A binding site that mixes charged side chains with small nonpolar patches poses a problem of balance, because a partner must cover the nonpolar surface while compensating the polar groups it takes out of water. The target here, an Rrf2 family transcriptional regulator from an Omnitrophica bacterium, presented such a site to an 86-residue minibinder. All structures and binding effects were computed, and none has been confirmed by experiment.

Target sequence: MLTGTSLAAIRLLVFLSQCDPKTPISPRKVAEAIDESPTYLAKVANILTKAGILRSHRGVTGGMTLALDPADVTLLEVYEACQGKFLGDFCQEVPHDFPACAFHHAMKELHVAVSRVLARWTLEHLRQKPFSAEAVDSIIPCRLAVIRNAQTAMSEKE

Starting binder: SAQDRGRDTIFEFLYNFSSLGEQPPDDEPDFKAGLEALRAALAVLDNDSLRTLLGYFQRSRERWPQYAWLDQVVIDAIKAQLEANA

Modelled complex:
């Protein structure tokens, strides 16, 4: 369901949410911190900037900052920035004299459940618990932390 | 939870009407019933949730023009609920 682009966007956003919101951070520094290629990170950052989630700052002290309070950034909006509008279009307008088929009902249930979950969870929730102490102390690794085990700054400090 | 059921109803409203190219008349029976359900769902959400959703729909309206009429219906309903809560 979430693509590699969406996952990279989430990792980028969680990292920035833990930084001073007033201090722009260069794309290169962010790429190093989350162990992503600078070219790929720049692509992801541009997507988020066009969606109004990031702000780009020009100049020698430039870089990127969050454009929104973490509490206002839903996972649904991050998903849609990376993957497009999340609306079901499997079924066209159903005539009043025809009942919705079982497939339409199933797709509506799926859409509603996914939208509810993605719209409820925010970047602030992820910021407050970015790295479970249980995940660090167990054999069950956090997907967001997998690459960070290679010496990233994010949530690796003890 | 009541807030989760409220969110379900909001996104069901969007799903049900997303294939239309324009807003139906307010007295169209399905849309009228949808609006009533939408207003009831918004009434169970707290103001923080309402403000987060308001921002989301305002940005969505600008980003996807083909759904802007539908986003606007929800935006107007959220603003009305926030005003009623004040």
């Amino acid at each position: 369901m979430l693509t590699g682009t969406s996952l990279a966007a989430i990792r980028l956003l969680v990292f920035l949410s833990q930084c001073d919101p007033k201090t722009p951070i260069s794309p290169r520094k962010v790429a190093e911190a989350i162990d992503e290629s600078p070219t790929y990170l720049a692509k992801v950052a541009n997507i988020l900037t066009k969606a109004g989630i990031l702000r780009s700052h020009r100049g020698v002290t430039g870089g990127m900052t969050l454009a929104l309070d973490p509490a206002d950034v839903t996972l649904l909006e991050v998903y849609e920035a990376c993957q497009g509008k999340f609306l079901g279009d499997f079924c066209q307008e159903v005539p009043h004299d025809f009942p919705a088929c079982a497939f339409h009902h199933a797709m509506k249930e799926l859409h509603v459940a996914v939208s509810r979950v993605l719209a409820r969870w925010t970047l602030e929730h992820l910021r407050q618990k970015p790295f479970s102490a249980e995940a660090v102390d167990s054999i069950i690794p956090c997907r967001l932390a997998v690459i960070r085990n290679a010496q990233t700054a994010m949530s690796e400090k003890e | 939870s009541a807030q989760d059921r409220g969110r379900d109803t909001i996104f069901e409203f969007l799903y049900n009407f997303s294939s239309l190219g324009e807003q139906p008349p307010d007295d169209e029976p399905d849309f009228k019933a949808g609006l009533e359900a939408l207003r009831a769902a918004l009434a169970v959400l707290d103001n923080d949730s309402l403000r987060t959703l308001l921002g989301y729909f305002q940005r969505s309206r600008e980003r996807w023009p083909q759904y802007a009429w539908l986003d606007q219906v929800v935006i107007d309903a959220i603003k009305a609920q926030l005003e009623a809560n004040a």

Initially, the binder's first helix lay against target residues K108 to R120, and its third helix met the region around target L76, E77 and E80. Each step mutated the template, meaning the best design so far, and was judged against it.

For D30→R, in the binder's second helix, the predicted binding outlook was positive. The aspartate had rested against target H96, and arginine kept that contact while forming a salt bridge with target D97. Placing a positive charge near this carboxylate plausibly explained the gain, and the variant became the template.

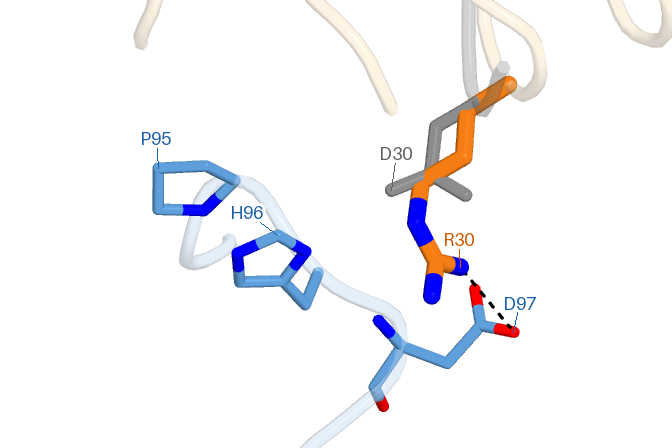
D30→R beside target P95, H96 and D97, with the old side chain gray, the new one orange and target residues blue. Only one of the repeated predictions is pictured each time, with dashes for its possible hydrogen bonds; the discussion ignores those that don't recur across predictions.

With Y15→F + L42→P, the modelled association seemed to improve, and both mutations were carried forward. In the first helix, F15 retained the tyrosine's packing on target H104, M107, K108 and H111 but lost target F90. Position 42, in the second helix, made no steady target contact before or after. The contacts did not explain the gain, and neither mutation could be credited alone.

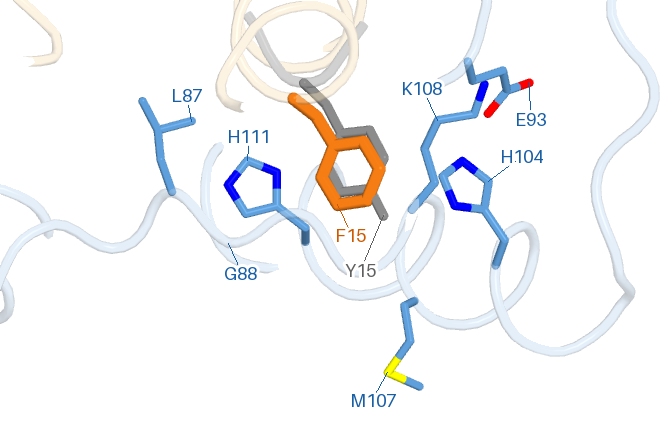
Y15→F among target L87, G88, H104, M107, K108 and H111.

Once R7→Y was introduced into the first helix, the binder was predicted to bind more tightly. Arginine had lain against target R116 and R120, and tyrosine kept both while adding target A119. A neutral ring probably suited this patch because it could cover nonpolar atoms without bringing in another positive charge. Y7 entered the template.

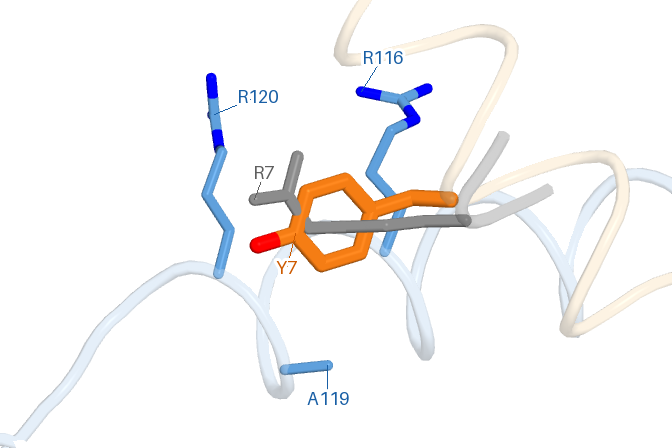
R7→Y beside target R116, A119 and R120.

F11→V + E12→R, in the same helix, weakened predicted binding and was discarded. Phenylalanine had packed on target L76, S115 and A119, whereas valine reached only target V112 and S115. Arginine at position 12 gave up the glutamate's salt bridge with target K108. Either loss could have mattered, and new hydrogen bonds elsewhere evidently did not compensate.

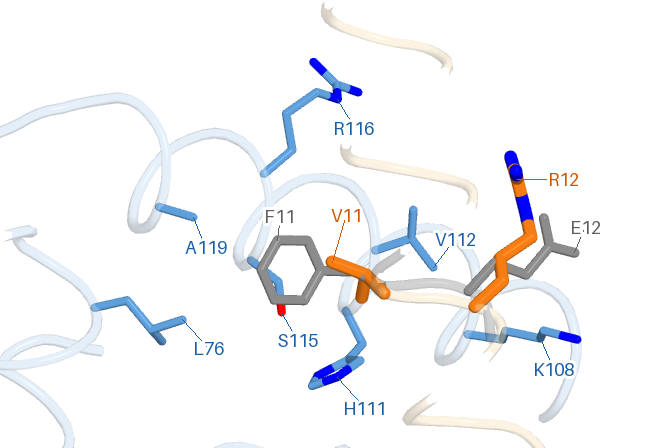
F11→V + E12→R near target L76, K108, V112, S115 and A119.

The computed outlook for S19→Q, in the loop after the first helix, was neutral. Serine had only grazed target Q92, and the longer glutamine settled against it without evident benefit. The template kept serine.

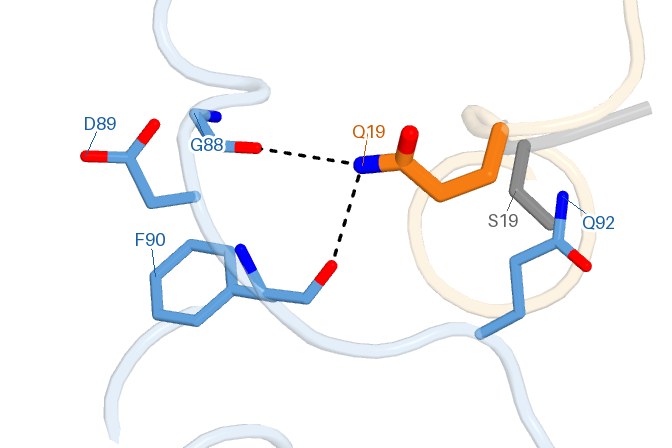
S19→Q near target G88, D89, F90 and Q92.

With R59→I + R63→D, in the third helix, the predicted association deteriorated sharply, and the pair was rejected. R59 had packed on target L68 and E77, formed a salt bridge with the latter and hydrogen-bonded to the backbone of target D72, while R63 touched target A51. The variant could not be placed reliably, so its contacts were unknown. Removing positive charge beside an acidic patch was a plausible cause, although the two mutations were not separated.

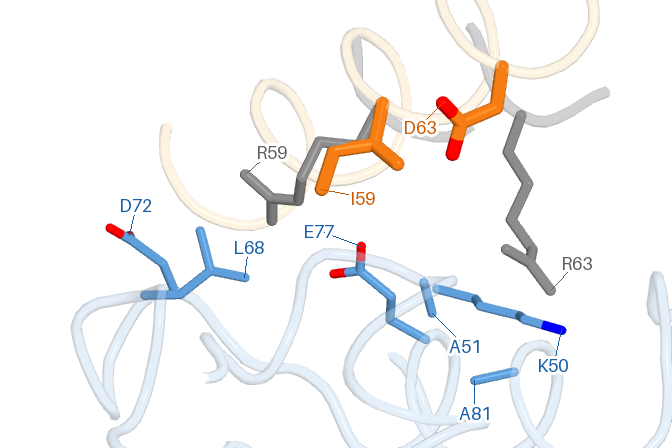
R59→I + R63→D laid onto the earlier design's pose, near target A51, L68, D72 and E77.

Once Y7→E was made, the binder was expected to bind more loosely. Glutamate formed a salt bridge with target R120 and still touched target R116, but lost the ring's packing on target A119 and R120. An ion pair was apparently worth less here than that coverage, and tyrosine stayed.

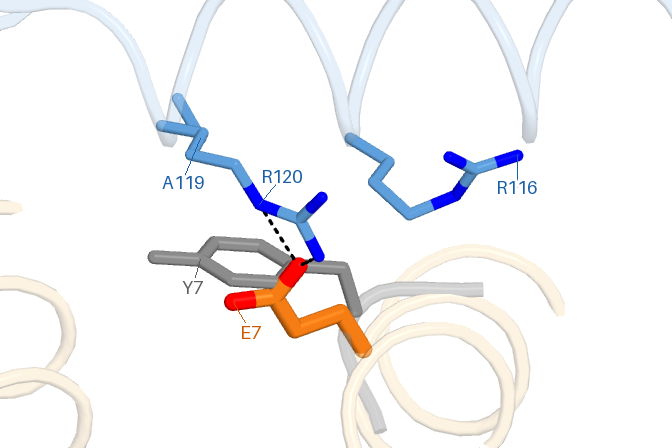
Y7→E beside target R116, A119 and R120.

F11→Q greatly weakened modelled binding and was not kept. Like valine, glutamine contacted target V112 and S115 while losing target L76 and A119. Because it was made alone, this mutation gave firmer grounds to infer that the hollow needed a large, mostly nonpolar side chain.

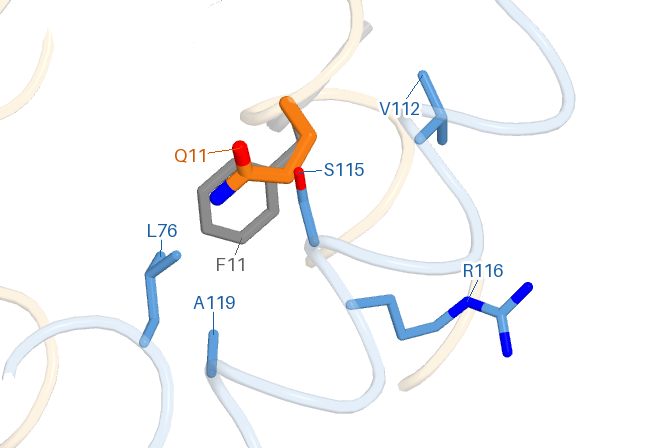
F11→Q among target L76, V112, S115, R116 and A119.

For F15→E + N16→D, in the first helix, the predicted outlook was favorable, and the pair joined the template. E15 gave up packing on target H104, M107 and K108, but lay against target L87 and H111 and hydrogen-bonded to H111 and the backbone of target G88. D16 turned a glancing contact with target K108 into a salt bridge, while binder E12 lost its own bridge to that lysine. The new polar contacts may have helped, but the gain belonged to the pair.

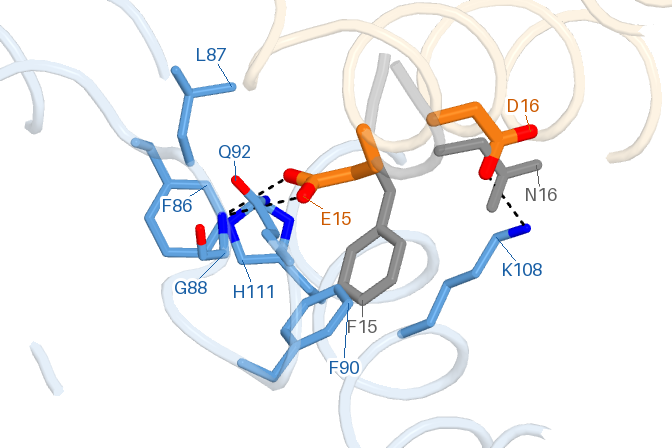
F15→E + N16→D near target L87, G88, K108 and H111.

With E15→W, the computed association seemed to hold. Tryptophan exchanged the glutamate's hydrogen bonds for one to target H104 and spread over target F90, M107, K108 and H111. The broader packing brought no clear advantage, so E15 remained.

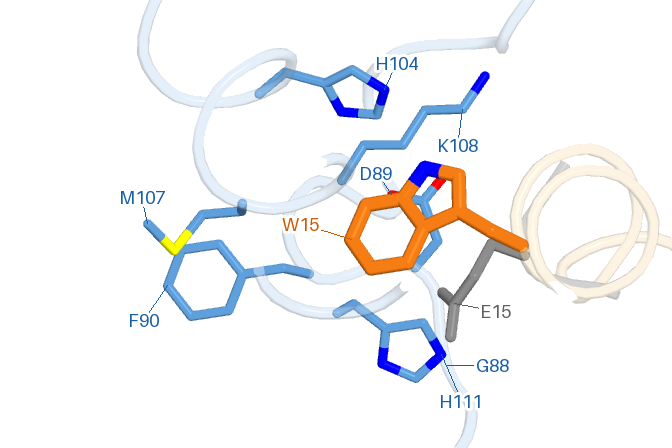
E15→W among target F90, H104, M107, K108 and H111.

Once S19→T was in place, the binder was predicted to bind much as before. Threonine, like glutamine, made fuller contact with target Q92 than serine did, suggesting again that this loop contact contributed little. It was not retained.

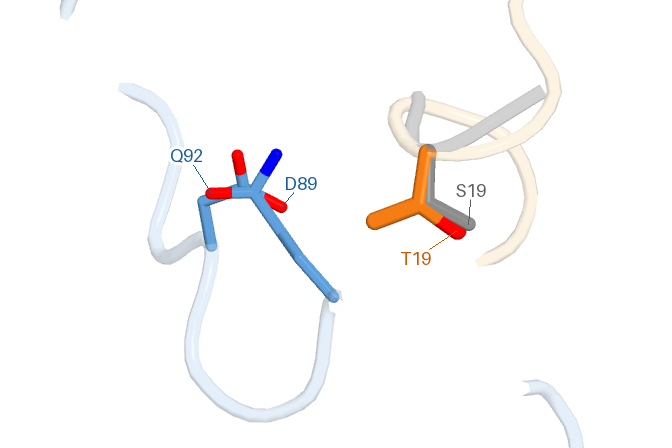
S19→T near target D89 and Q92.

D4→N + Y56→F severely weakened predicted binding and was rejected. In the first helix, D4 had formed a salt bridge with target R116. In the third, Y56 had packed on target L76, E77 and E80 and hydrogen-bonded to E80. The binder shifted, leaving neither new residue in steady contact and pulling binder E15 off target H111. Loss of the tyrosine hydroxyl or the aspartate charge could have unsettled the pose.

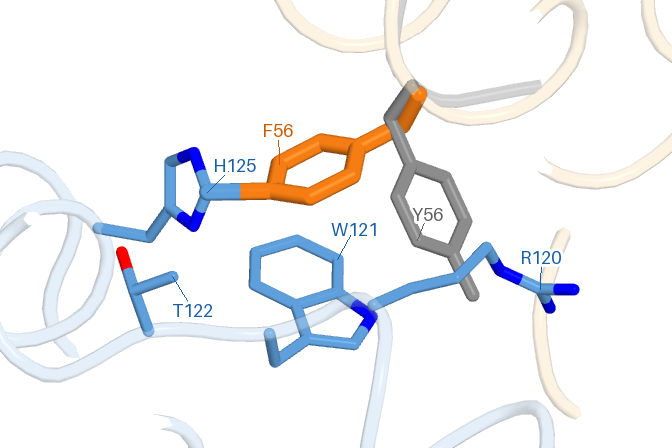
Y56→F with the old binder laid onto the new pose, near target R120, W121, T122 and H125.

The modelled outlook for E15→T was neutral, and the template was unchanged. Threonine kept only the packing on target H111, which implied that the glutamate's hydrogen bonds were dispensable.

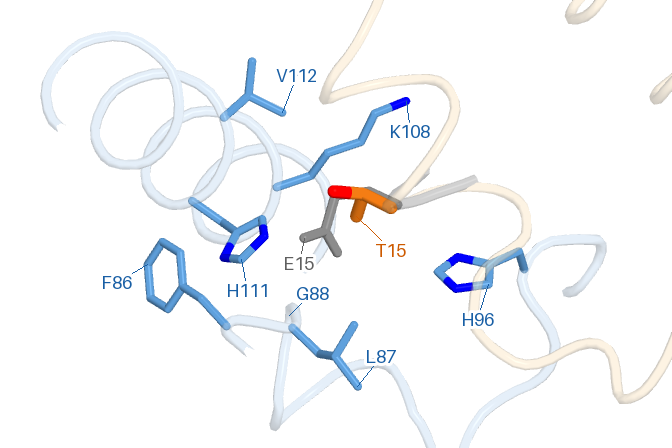
E15→T near target L87, G88, K108 and H111.

With Y7→D, the predicted association deteriorated steeply, so tyrosine again stayed. Aspartate, like glutamate, paired with target R120 but lost packing on it and on target A119. Its shorter chain may have covered even less of the patch, although the contacts did not distinguish the two acids.

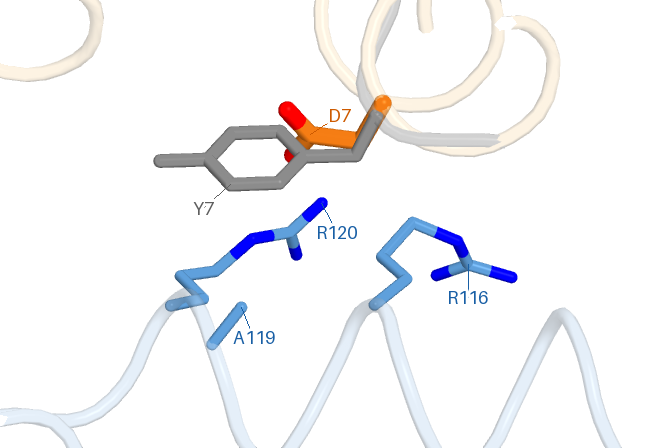
Y7→D beside target R116, A119 and R120.

Once E15→A was made, the binder was expected to bind about as well as the template, which kept glutamate. Alanine formed neither hydrogen bond and only brushed target G88, K108 and H111. This tolerance suggested that the earlier gain from F15→E + N16→D owed more to D16, although that mutation was never made alone.

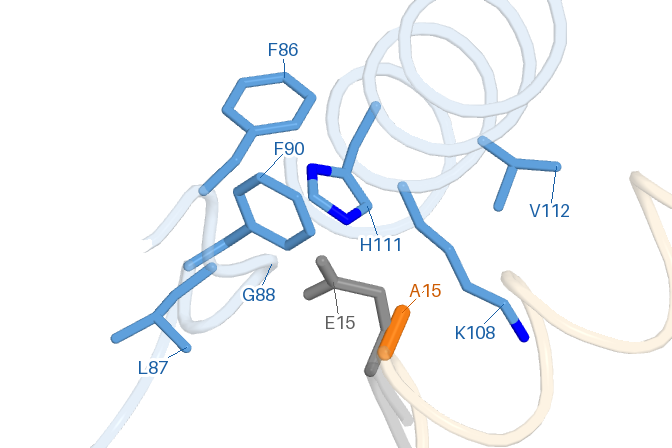
E15→A near target L87, G88, K108 and H111.

D4→N + F11→Y left predicted binding essentially unchanged and was not carried forward. N4 still touched target R116 but lost the salt bridge, while Y11 reproduced the phenylalanine's packing on target L76, S115 and A119. An aromatic ring thus appeared to satisfy position 11. The tolerance of N4 here also pointed to Y56→F as the likelier cause of the earlier shift in pose.

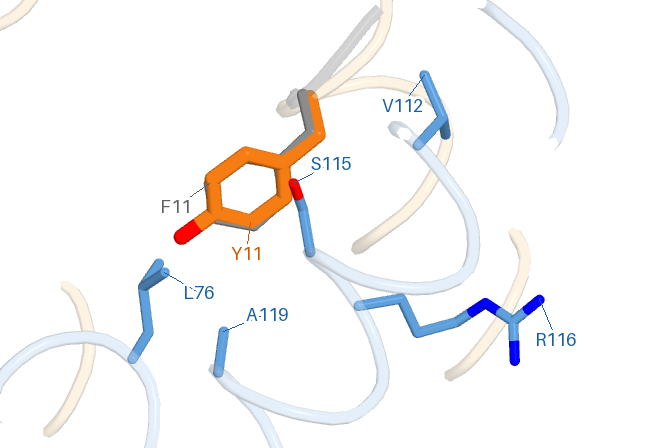
F11→Y among target L76, V112, S115, R116 and A119.

The best design overall carried R7→Y + Y15→E + N16→D + D30→R + L42→P. It had a confidently modelled interface and was predicted to bind far better than the starting binder.

Final binder: SAQDRGYDTIFEFLEDFSSLGEQPPDDEPRFKAGLEALRAAPAVLDNDSLRTLLGYFQRSRERWPQYAWLDQVVIDAIKAQLEANA

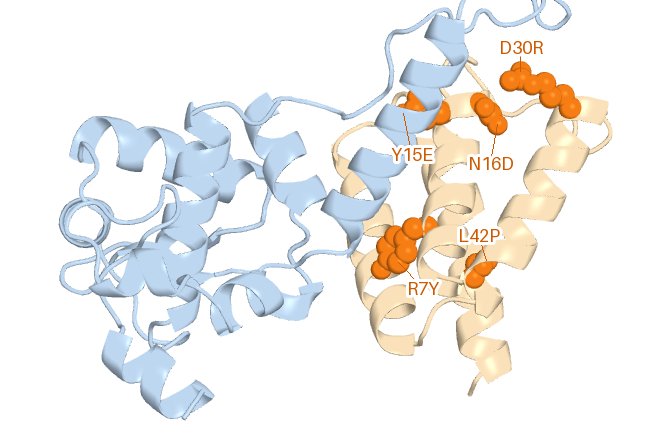
The final complex, with the target pale blue, the binder pale orange and side chains that differ from the start shown as orange spheres.

For this target, the predictions favored aromatic rings at binder position 7, across target R116, A119 and R120, and at position 11, against target L76, S115 and A119. They disfavored acids at the former, despite the salt bridge on offer, and smaller aliphatic or polar side chains at the latter. On the third helix they favored keeping Y56, hydrogen-bonded to target E80, along with R59 beside target E77 and its neighbor R63, although this evidence came from paired mutations. An acid at binder position 16 near target K108 also appeared useful, as did arginine at position 30 near target H96 and D97, though its salt bridge did not persist in the final model. Binder positions 15 and 19 accepted varied side chains. The preferred binder therefore combined aromatic coverage from its first helix with complementary charges and hydrogen bonds around it.